Scientist: Which surface does this antibody Fv cover on its target, an IclR family transcriptional regulator domain-containing protein from Carnobacteriaceae?

Target sequence: SKIGQKAPLYCTAVGKAILATRSLQEVEAYWENITPEKKTGKTITEFEELLLELKEVREQGYALDDEEFEYGIVCVGAVFSSYKEVAAGAISISLSITEKPEIDFYVNKVVACSKRITQLLGGNWN

Starting binder: VH: QVQLVQSGAEVKKPGASVKVSCKASGYDFDAGLMHWVRQAPGQRPEWMGWIKVSRGKTKYSQKFQDRVNLTRDTSASTVFMELINLRFEDTAIYYCIRLSNDSPWGQGTLVTVSS VL: EIVLTQSPLSLPVTLGQPASISCRSSQDHPDPWDAYFFNWFQQRPGQSPRRLIYKASSRASGVPDRFSGSGSGTDFTLRISRVEAEDIGVYYCMQSSVRGSTFGQGTRLEIK

Predicted starting complex, target first:
């Protein structure tokens, strides 16, 4: 029954962006039903640390996977909304760690794209 | 059982620095946050900062940002708090704490700044 | 920066009677998740602080069931159903955020 399992939400940019849209109870339930695994020495495997990171994601509008799934790789992810769903989907960009000094440029692009897609889908929950 | 054991009391002169250690046991040290809080006599506790133990990333209170440095030695399961340029008002008990479920505070380290 | 305001700052109580302490956050746009980062601490005379409540309402290990916490948004409450002599001390609320953590001023609980 392990066939078809998705990438872990707790250690991917898209996954953390999605988790940040959920209720606290939903995130607690998710955490209780997994055994968090250190994919790298930077993987978040403690719940308080994850929640603080997700709280930051909720405030800034994007998530960062900073070598948490794979050494040498940094990802930026953001969700986009529709009139029906807060997390209708997600977008991301993967970068070599050597590009991390320019991360703000890529963050701005990903966030802008997410906002544009949300606008096109009627998301802005007005 | 989770334990946070801090180094002993220190007496320092103004302008000196102090480095307090906090040795952790009873859990996976290479995960989570370690917070530092101090309490001067008769005052509320003040949060100083945290360190993400696994990667060494820190966040500091604006009040202490220019004078505090948090580090860790994962091989020794130990976090360190260094405060430089000490003043009389830095006399306080300094604590390492985990804010995870049911985690204890360290026993506290009294730092006295006097001439 | 979040400011936590406790009320009252001094709380004289008769043994066996209930006590209630409020803590209000200055947060302009409270997030439902803020409760998870909310704690209550007790400091008995001559002792280090200890955690009583975490996640706004969960009792820490070894804390008697006469202590309870509640609240959400910007308003949180610690209740003691029946005050005992060992409950004398100062009580602090604390809330963590992405910008750091902050403590309330403290409430000194005393027996009349």
């Amino acid at each position: 029954s392990k066939i078809g399992q998705k990438a872990p939400l707790y250690c991917t940019a898209v996954g953390k962006a999605i988790l940040a849209t959920r209720s606290l109870q939903e995130v607690e339930a998710y955490w209780e039903n997994i055994t968090p695994e250190k994919k790298t020495g930077k993987t978040i495997t403690e719940f308080e640390e994850l929640l603080l990171e997700l709280k930051e994601v909720r405030e800034q509008g994007y998530a960062l996977d900073d070598e948490e799934f794979e050494y040498g790789i940094v990802c930026v992810g953001a969700v986009f909304s529709s009139y029906k769903e807060v997390a209708a989907g997600a977008i991301s960009i993967s970068l070599s760690i050597t590009e991390k000094p320019e991360i703000d440029f890529y963050v701005n692009k990903v966030v802008a794209c997410s906002k544009r897609i949300t606008q096109l889908l009627g998301g802005n929950w007005n | 059982q989770v334990q946070l054991v801090q180094s002993g009391a220190e007496v320092k002169k103004p302008g000196a620095s102090v480095k307090v250690s906090c040795k952790a046991s009873g859990y996976d040290f290479d995960a989570g946050l370690m917070h530092w809080v101090r309490q001067a006599p008769g005052q509320r506790p003040e949060w100083m900062g945290w360190i993400k133990v696994s990667r060494g990333k820190t966040k500091y209170s604006q009040k202490f940002q220019d004078r505090v440095n948090l580090t860790r030695d994962t091989s020794a399961s130990t976090v360190f708090m260094e405060l430089i340029n000490l003043r009389f008002e830095d006399t306080a008990i300094y604590y390492c704490i985990r804010l995870s479920n049911d985690s204890p505070w360290g026993q506290g380290t009294l730092v006295t700044v006097s001439s | 920066e979040i400011v936590l305001t406790q009320s009252p700052l001094s709380l004289p109580v008769t043994l066996g009677q209930p006590a209630s302490i409020s803590c209000r956050s200055s947060q302009d746009h409270p997030d439902p998740w803020d409760a998870y980062f909310f704690n209550w601490f007790q400091q008995r005379p001559g002792q280090s602080p200890r955690r009583l409540i975490y996640k706004a309402s969960s009792r820490a290990s070894g804390v008697p069931d006469r202590f309870s916490g509640s609240g959400s948004g910007t308003d949180f409450t610690l209740r003691i159903s029946r005050v005992e002599a060992e409950d004398i001390g100062v009580y602090y609320c604390m809330q963590s955020s992405v910008r750091g953590s902050t403590f309330g001023q403290g409430t000194r609980l005393e027996i009349k």

Colleague: A largely helical face, where target L24, L51, L52 and L54 lie among many charged residues. Numbering is sequential along each chain. Structures and binding verdicts alike come from computing the interface, not from measurement.

Scientist: The first trial makes heavy-chain A31→E and S100→K, both grazing target E46, with light-chain Y36→N and V98→L. Y36 rests on target L24, F47 and L51, V98 on K55 and E56. What happens?

Colleague: Predicted affinity is far lower. No reliable pose emerges, so contacts cannot explain why.

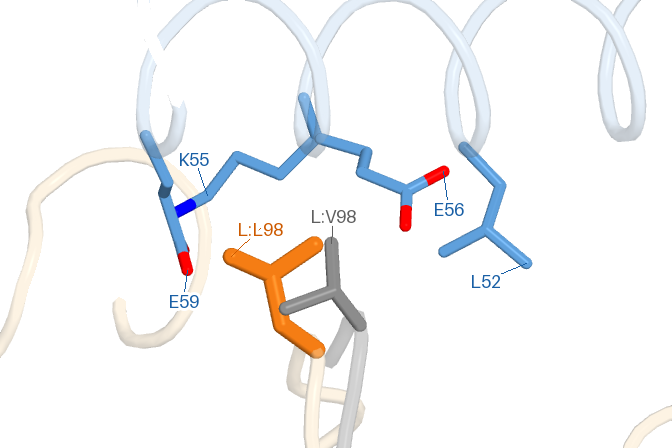
Light-chain V98→L is overlaid on the earlier pose near target K55 and E56, with the old side chain gray, the new orange and target residues blue. Dashes in these pictures mark polar contacts in a single prediction; the discussion ignores those that don't recur across predictions.

Scientist: What about heavy-chain L33→Y, L99→E and S100→L, with light-chain D34→W? The first three border target E48 or E49; D34 pairs with target K55.

Colleague: The predicted effect is strongly negative. The pose shifts, heavy-chain Y33 and L100 meet target L52, and the D34 salt bridge disappears. Added bulk may displace the binder.

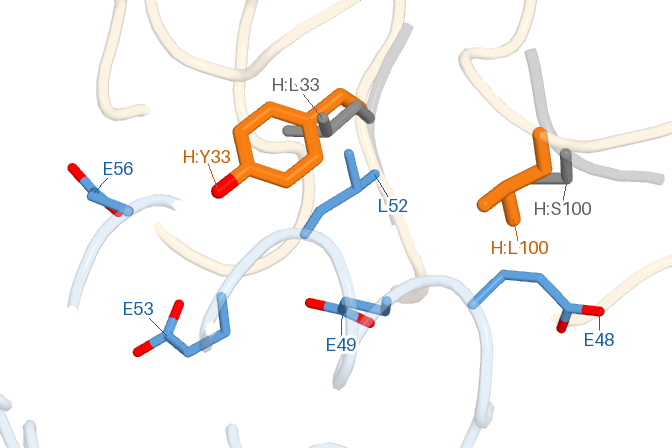
Heavy-chain L33→Y and S100→L appear near target E48, E49 and L52.

Scientist: And heavy-chain S54→G, L99→M and N101→K, with light-chain A56→V? S54 brushes target G41, L99 brushes E48, and the others touch nothing steadily.

Colleague: Predicted affinity is essentially unchanged. M99 settles against target E48, while K101 and V56 stay uninvolved. These peripheral positions seem tolerant.

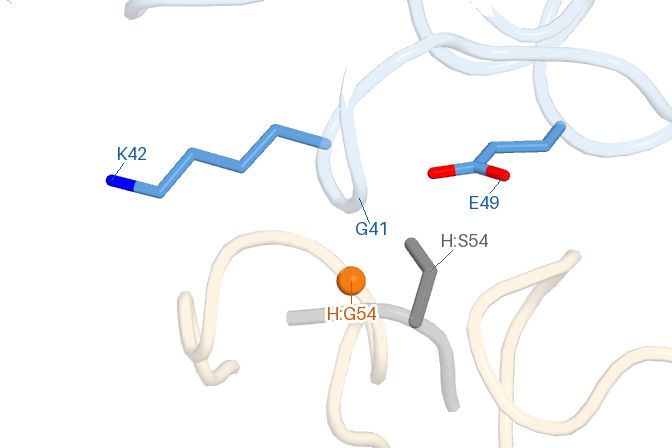
Heavy-chain S54→G appears beside target G41 and K42.

Scientist: Take heavy-chain D28→F, L33→M and S100→D, near target K38, E49 and E48 respectively, plus light-chain F37→I. F37 covers target L51, L52 and K55.

Colleague: This is expected to be a much weaker binder, with no dependable pose. Acid beside glutamates and reduced leucine coverage are possible causes.

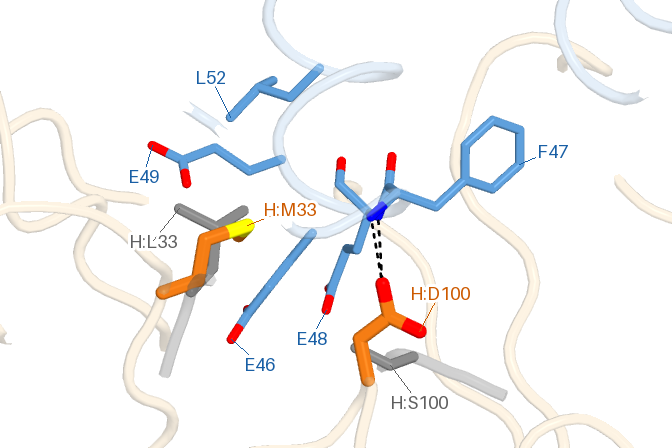
Heavy-chain L33→M and S100→D appear near target E46, E48 and E49.

Scientist: Suppose heavy-chain M34→I and R55→N join light-chain W33→Y and Y36→A? M34 makes no contact, R55 bridges target D66 and E68, and both aromatics cover target L24 and L51.

Colleague: Predicted affinity is lower. Y33 hydrogen-bonds to the target backbone at L19 and R22, but N55 disengages and A36 retains only L24. Those combined losses may outweigh the gain.

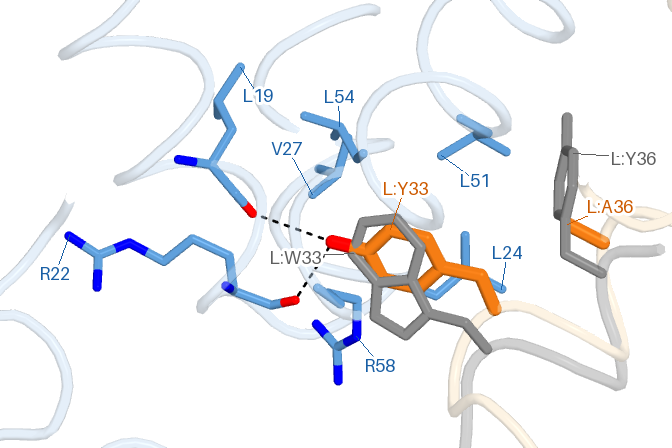
Light-chain W33→Y and Y36→A appear with target L19, R22, L24 and L51.

Scientist: How about heavy-chain L99→Y, beside target E48, with light-chain D31→Y, F37→I and V98→Y? All three light-chain residues touch target K55, and D31 forms salt bridges with it and R58.

Colleague: The combination is expected to reduce affinity sharply. Its pose is uncertain, though tyrosine cannot supply aspartate's charge.

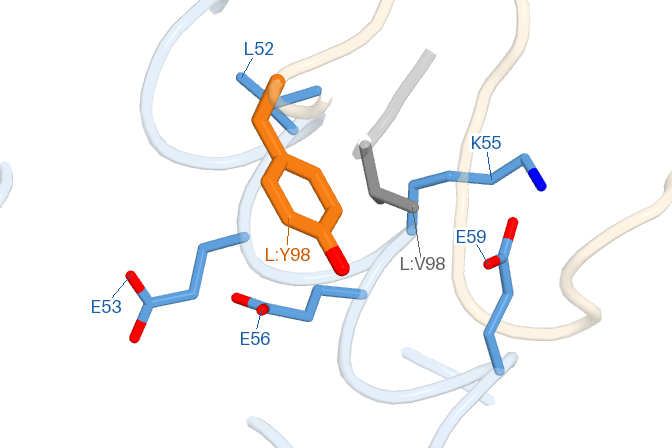
Light-chain V98→Y is overlaid on the earlier pose near target K55, E56 and E59.

Scientist: Consider heavy-chain D30→T, K52→R and R55→Q, which pair with target K38, E53 and D66/E68 respectively, plus light-chain V98→I over target K55 and E56.

Colleague: The predicted effect is negative. R52 adds a bridge to target E49 and I98 reaches E59, but T30 and Q55 keep hydrogen bonds without salt bridges. Lost charge pairing may contribute.

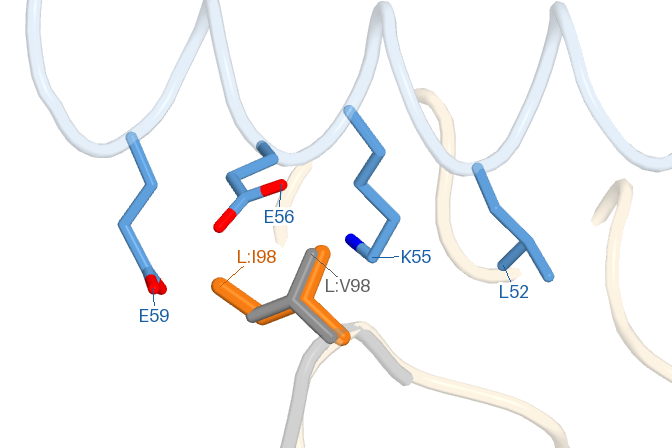
Light-chain V98→I appears near target K55, E56 and E59.

Scientist: What if heavy-chain S54→G and L99→M, skirting target G41 and E48, accompany light-chain W33→F and R99→S? W33 hydrogen-bonds to target R22's backbone; R99 pairs with E59.

Colleague: A weaker binder is expected. Both interactions vanish, as phenylalanine lacks a hydrogen-bond donor and serine a charge. The heavy-chain pair appeared in a neutral trial, so suspicion falls on the light chain.

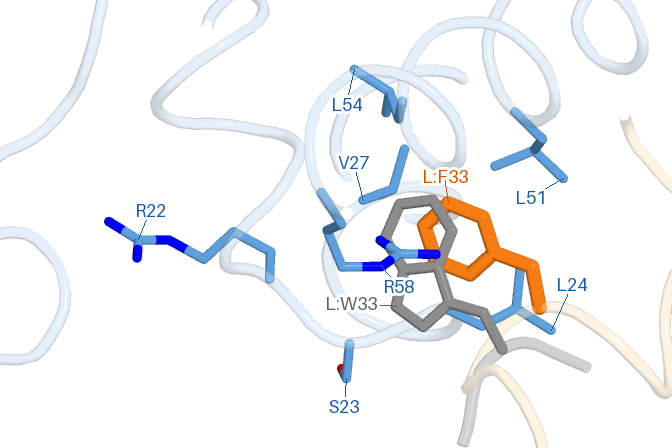
Light-chain W33→F appears among target R22, L24, L51 and L54.

Scientist: Next come heavy-chain G32→K and L99→Y with light-chain D31→E and Y36→W. G32's backbone bonds to target E49, L99 grazes E48, D31 bridges K55 and R58, and Y36 covers L24, F47 and L51.

Colleague: Predicted affinity is much lower. The light-chain replacements largely preserve contacts, and K32 pairs with target E46, but the E49 bond goes, as does heavy-chain W50's contact with L52. Crowding could be responsible.

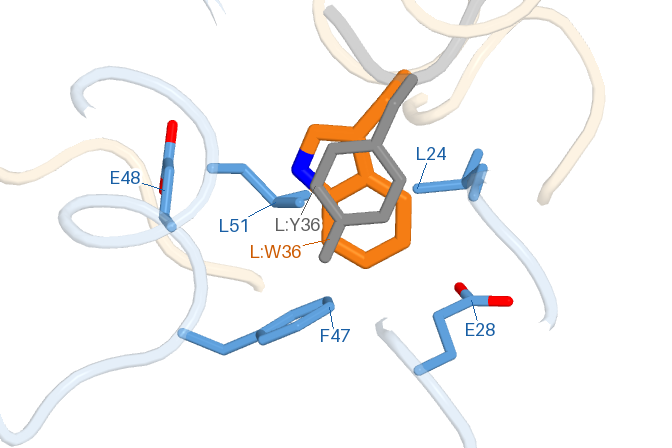
Light-chain Y36→W appears against target L24, F47 and L51.

Scientist: And heavy-chain R55→K, where arginine bridges target D66 and E68, with light-chain D31→E, K55→H and V98→H? These three touch target K55/R58, E28 and K55/E56 respectively.

Colleague: They are expected to reduce affinity. H98 bonds to target E59, but H55 loses E28 and E31 bridges only R58. Heavy-chain K55 trades D66 for E53 and approaches positive K16. Charge matching probably suffers overall.

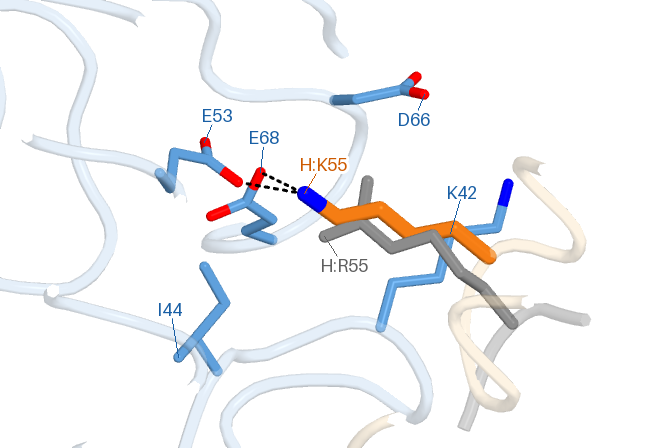
Heavy-chain R55→K appears near target K42, E53, D66 and E68.

Scientist: What of heavy-chain D30→Y and L33→M, contacting target K38 and E49, with light-chain W33→F and R99→F, contacting R22's backbone and E59?

Colleague: Predicted affinity falls. M33 moves to target E48 and L52, Y30 merely brushes K38, and the R22 and E59 interactions disappear. Rings apparently substitute poorly for these polar links.

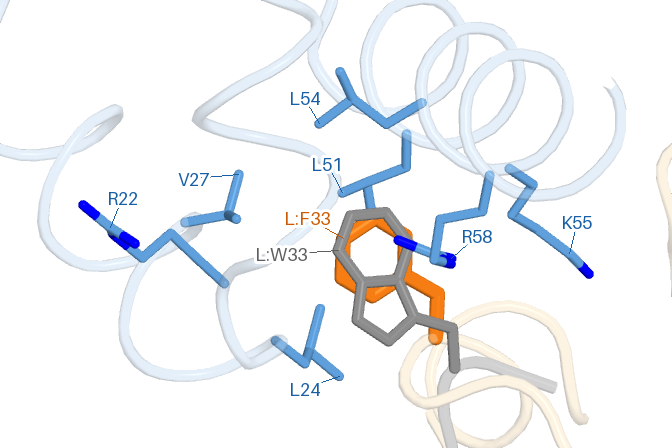
Light-chain W33→F appears with target R22, L24, L51 and R58.

Scientist: Another trial combines heavy-chain A31→S, skimming target E46, with light-chain F37→Y, V98→Y and R99→V. F37 covers target L51, L52 and K55, V98 touches K55 and E56, and R99 bridges E59.

Colleague: This is expected to bind more weakly. Y37 bonds to target E28 and Y98 moves onto L51 and L52, but the E59 bridge goes. The rearrangement seemingly fails to compensate.

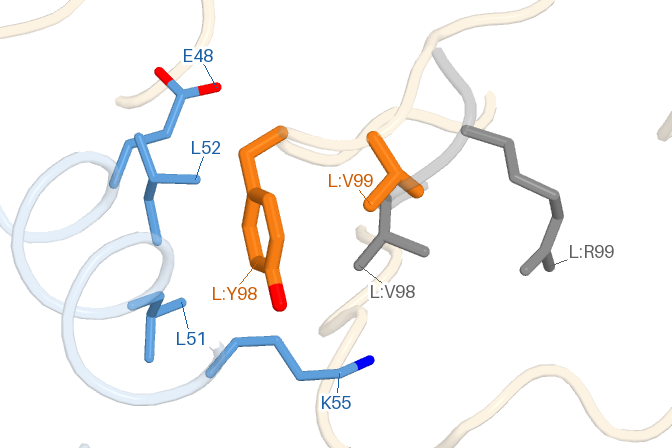
Light-chain V98→Y and R99→V appear near target L51, L52 and K55.

Scientist: Then heavy-chain D30→T and N101→K, with light-chain P32→E and Y36→A? D30 pairs with target K38, N101 is free, P32 grazes R58, and Y36 covers L24, F47 and L51.

Colleague: Predicted affinity is higher, and all four carry forward as the current lead. T30 hydrogen-bonds to target K38, while heavy-chain D28 takes over the salt bridge. E32 lies near R22 and R58, perhaps complementing their charge. A36 touches only L24, so contacts explain the gain incompletely.

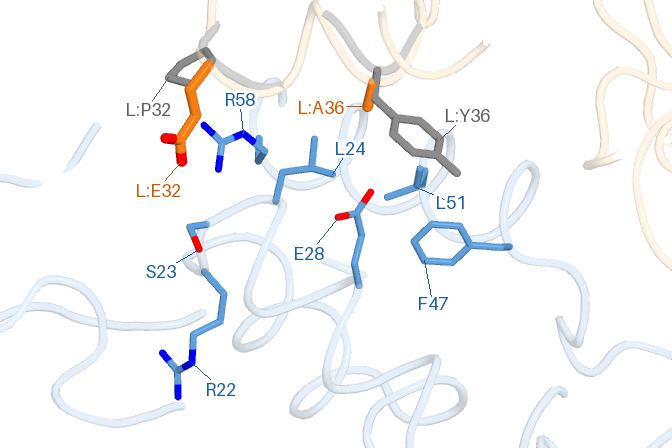
Light-chain Y36→A and P32→E appear near target R22, L24, L51 and R58.

Scientist: On that lead, what about heavy-chain D28→T and R55→W, bridging target K38 and D66/E68, with light-chain F37→Q and V98→S, both touching target K55?

Colleague: A far weaker binder is predicted. Those bridges disappear, Q37 only skims target L51 and L52, and S98 exchanges packing for an E59 hydrogen bond. Losing charge pairs and hydrophobic cover together is probably costly.

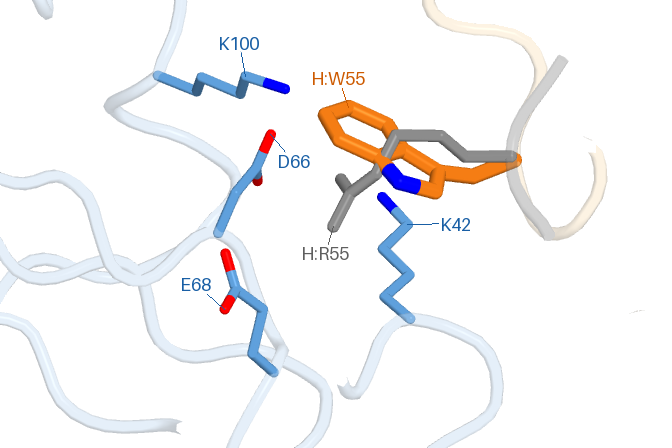
Heavy-chain R55→W appears near target K42, D66 and E68.

Scientist: And heavy-chain R55→N, K57→R and L99→M, with light-chain S96→V? R55 bridges target D66 and E68, L99 brushes E48, and the others lack steady partners.

Colleague: Predicted affinity holds about level, so the current lead stays. N55 retains only target K42, but R57 pairs with E56 and V96 meets L52, plausibly offsetting the loss.

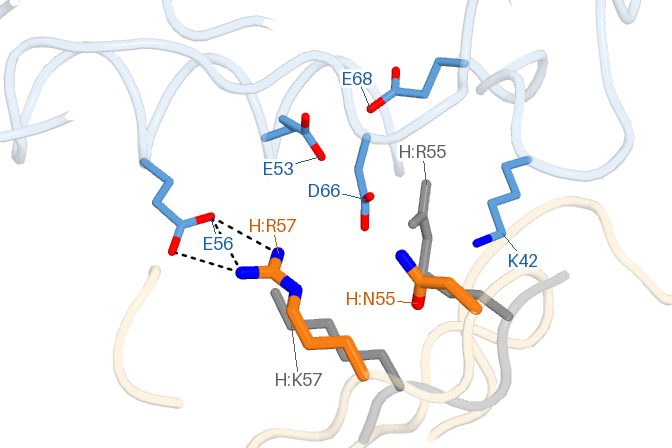
Heavy-chain R55→N and K57→R appear with target K42, E56, D66 and E68.

Scientist: Consider heavy-chain S100→G, beside target E46 and E48, with light-chain E32→D, W33→Y and S96→V. E32 grazes target R58, W33 covers the leucines and bonds to R22, and S96 is free.

Colleague: These are expected to enhance affinity, and all enter the current lead. D32 bridges target R58 and bonds to L24's backbone. Y33 hydrogen-bonds to R58 and the L19 and R22 backbone, V96 covers L52, and G100 has no steady contact. The richer network probably helps, though no replacement is isolated.

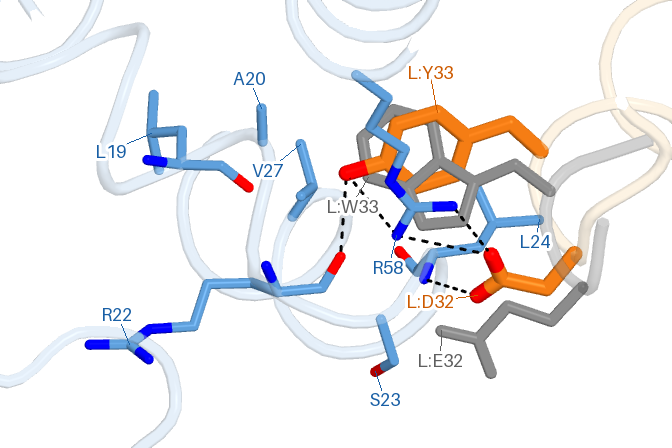
Light-chain W33→Y and E32→D appear with target L19, R22, L24 and R58.

Scientist: What follows from heavy-chain D28→F, T30→A and G32→A, with light-chain V98→Y? D28 grazes target K38, T30 bonds to it, G32 bonds to E49, and V98 touches K55 and E56.

Colleague: The predicted effect is negative. Y98 adds target L52 and E59, but all three heavy-chain positions disengage, probably loosening that edge.

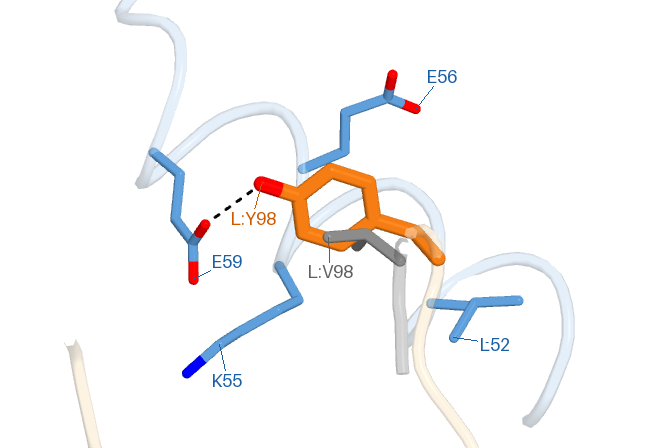
Light-chain V98→Y appears with target L52, K55, E56 and E59.

Scientist: Which design comes out best?

Colleague: The one with heavy-chain D30→T, S100→G and N101→K, and light-chain P32→D, W33→Y, Y36→A and S96→V. Its predicted affinity is far above the start's, with a confidently modelled interface.

Final binder: VH: QVQLVQSGAEVKKPGASVKVSCKASGYDFTAGLMHWVRQAPGQRPEWMGWIKVSRGKTKYSQKFQDRVNLTRDTSASTVFMELINLRFEDTAIYYCIRLGKDSPWGQGTLVTVSS VL: EIVLTQSPLSLPVTLGQPASISCRSSQDHPDDYDAAFFNWFQQRPGQSPRRLIYKASSRASGVPDRFSGSGSGTDFTLRISRVEAEDIGVYYCMQVSVRGSTFGQGTRLEIK

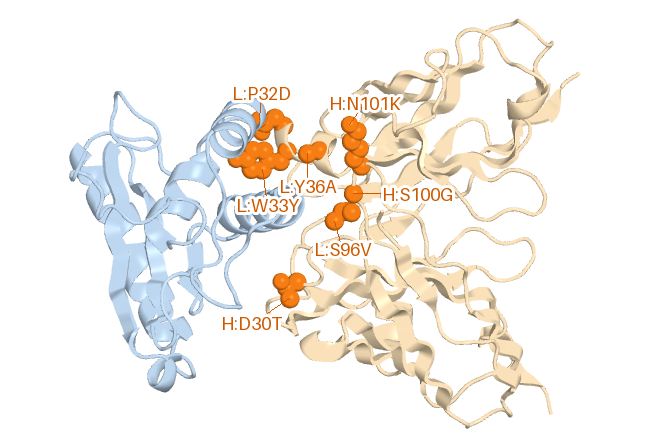
The final complex shows the target in pale blue, the binder in pale orange and changed side chains as orange spheres.

Scientist: So what does this target want?

Colleague: The predictions favor hydrophobic cover for its leucines, from light-chain Y33, F37 and V96 and heavy-chain W50, with Y33 also bonding to target backbone. Around these, they favor light-chain acids at 31, 32 and 34 facing target K55 and R58. Light-chain K55 and R99 and heavy-chain K52 and R55 supply positive charge for the glutamates, and heavy-chain T30 bonds to target K38.

Replacements came in groups, so individual preferences are inferences. Still, the predictions favor keeping heavy-chain 32 and 100 small, retaining light-chain F37 and V98, and avoiding phenylalanine at light-chain 33 or uncompensated loss of salt bridges.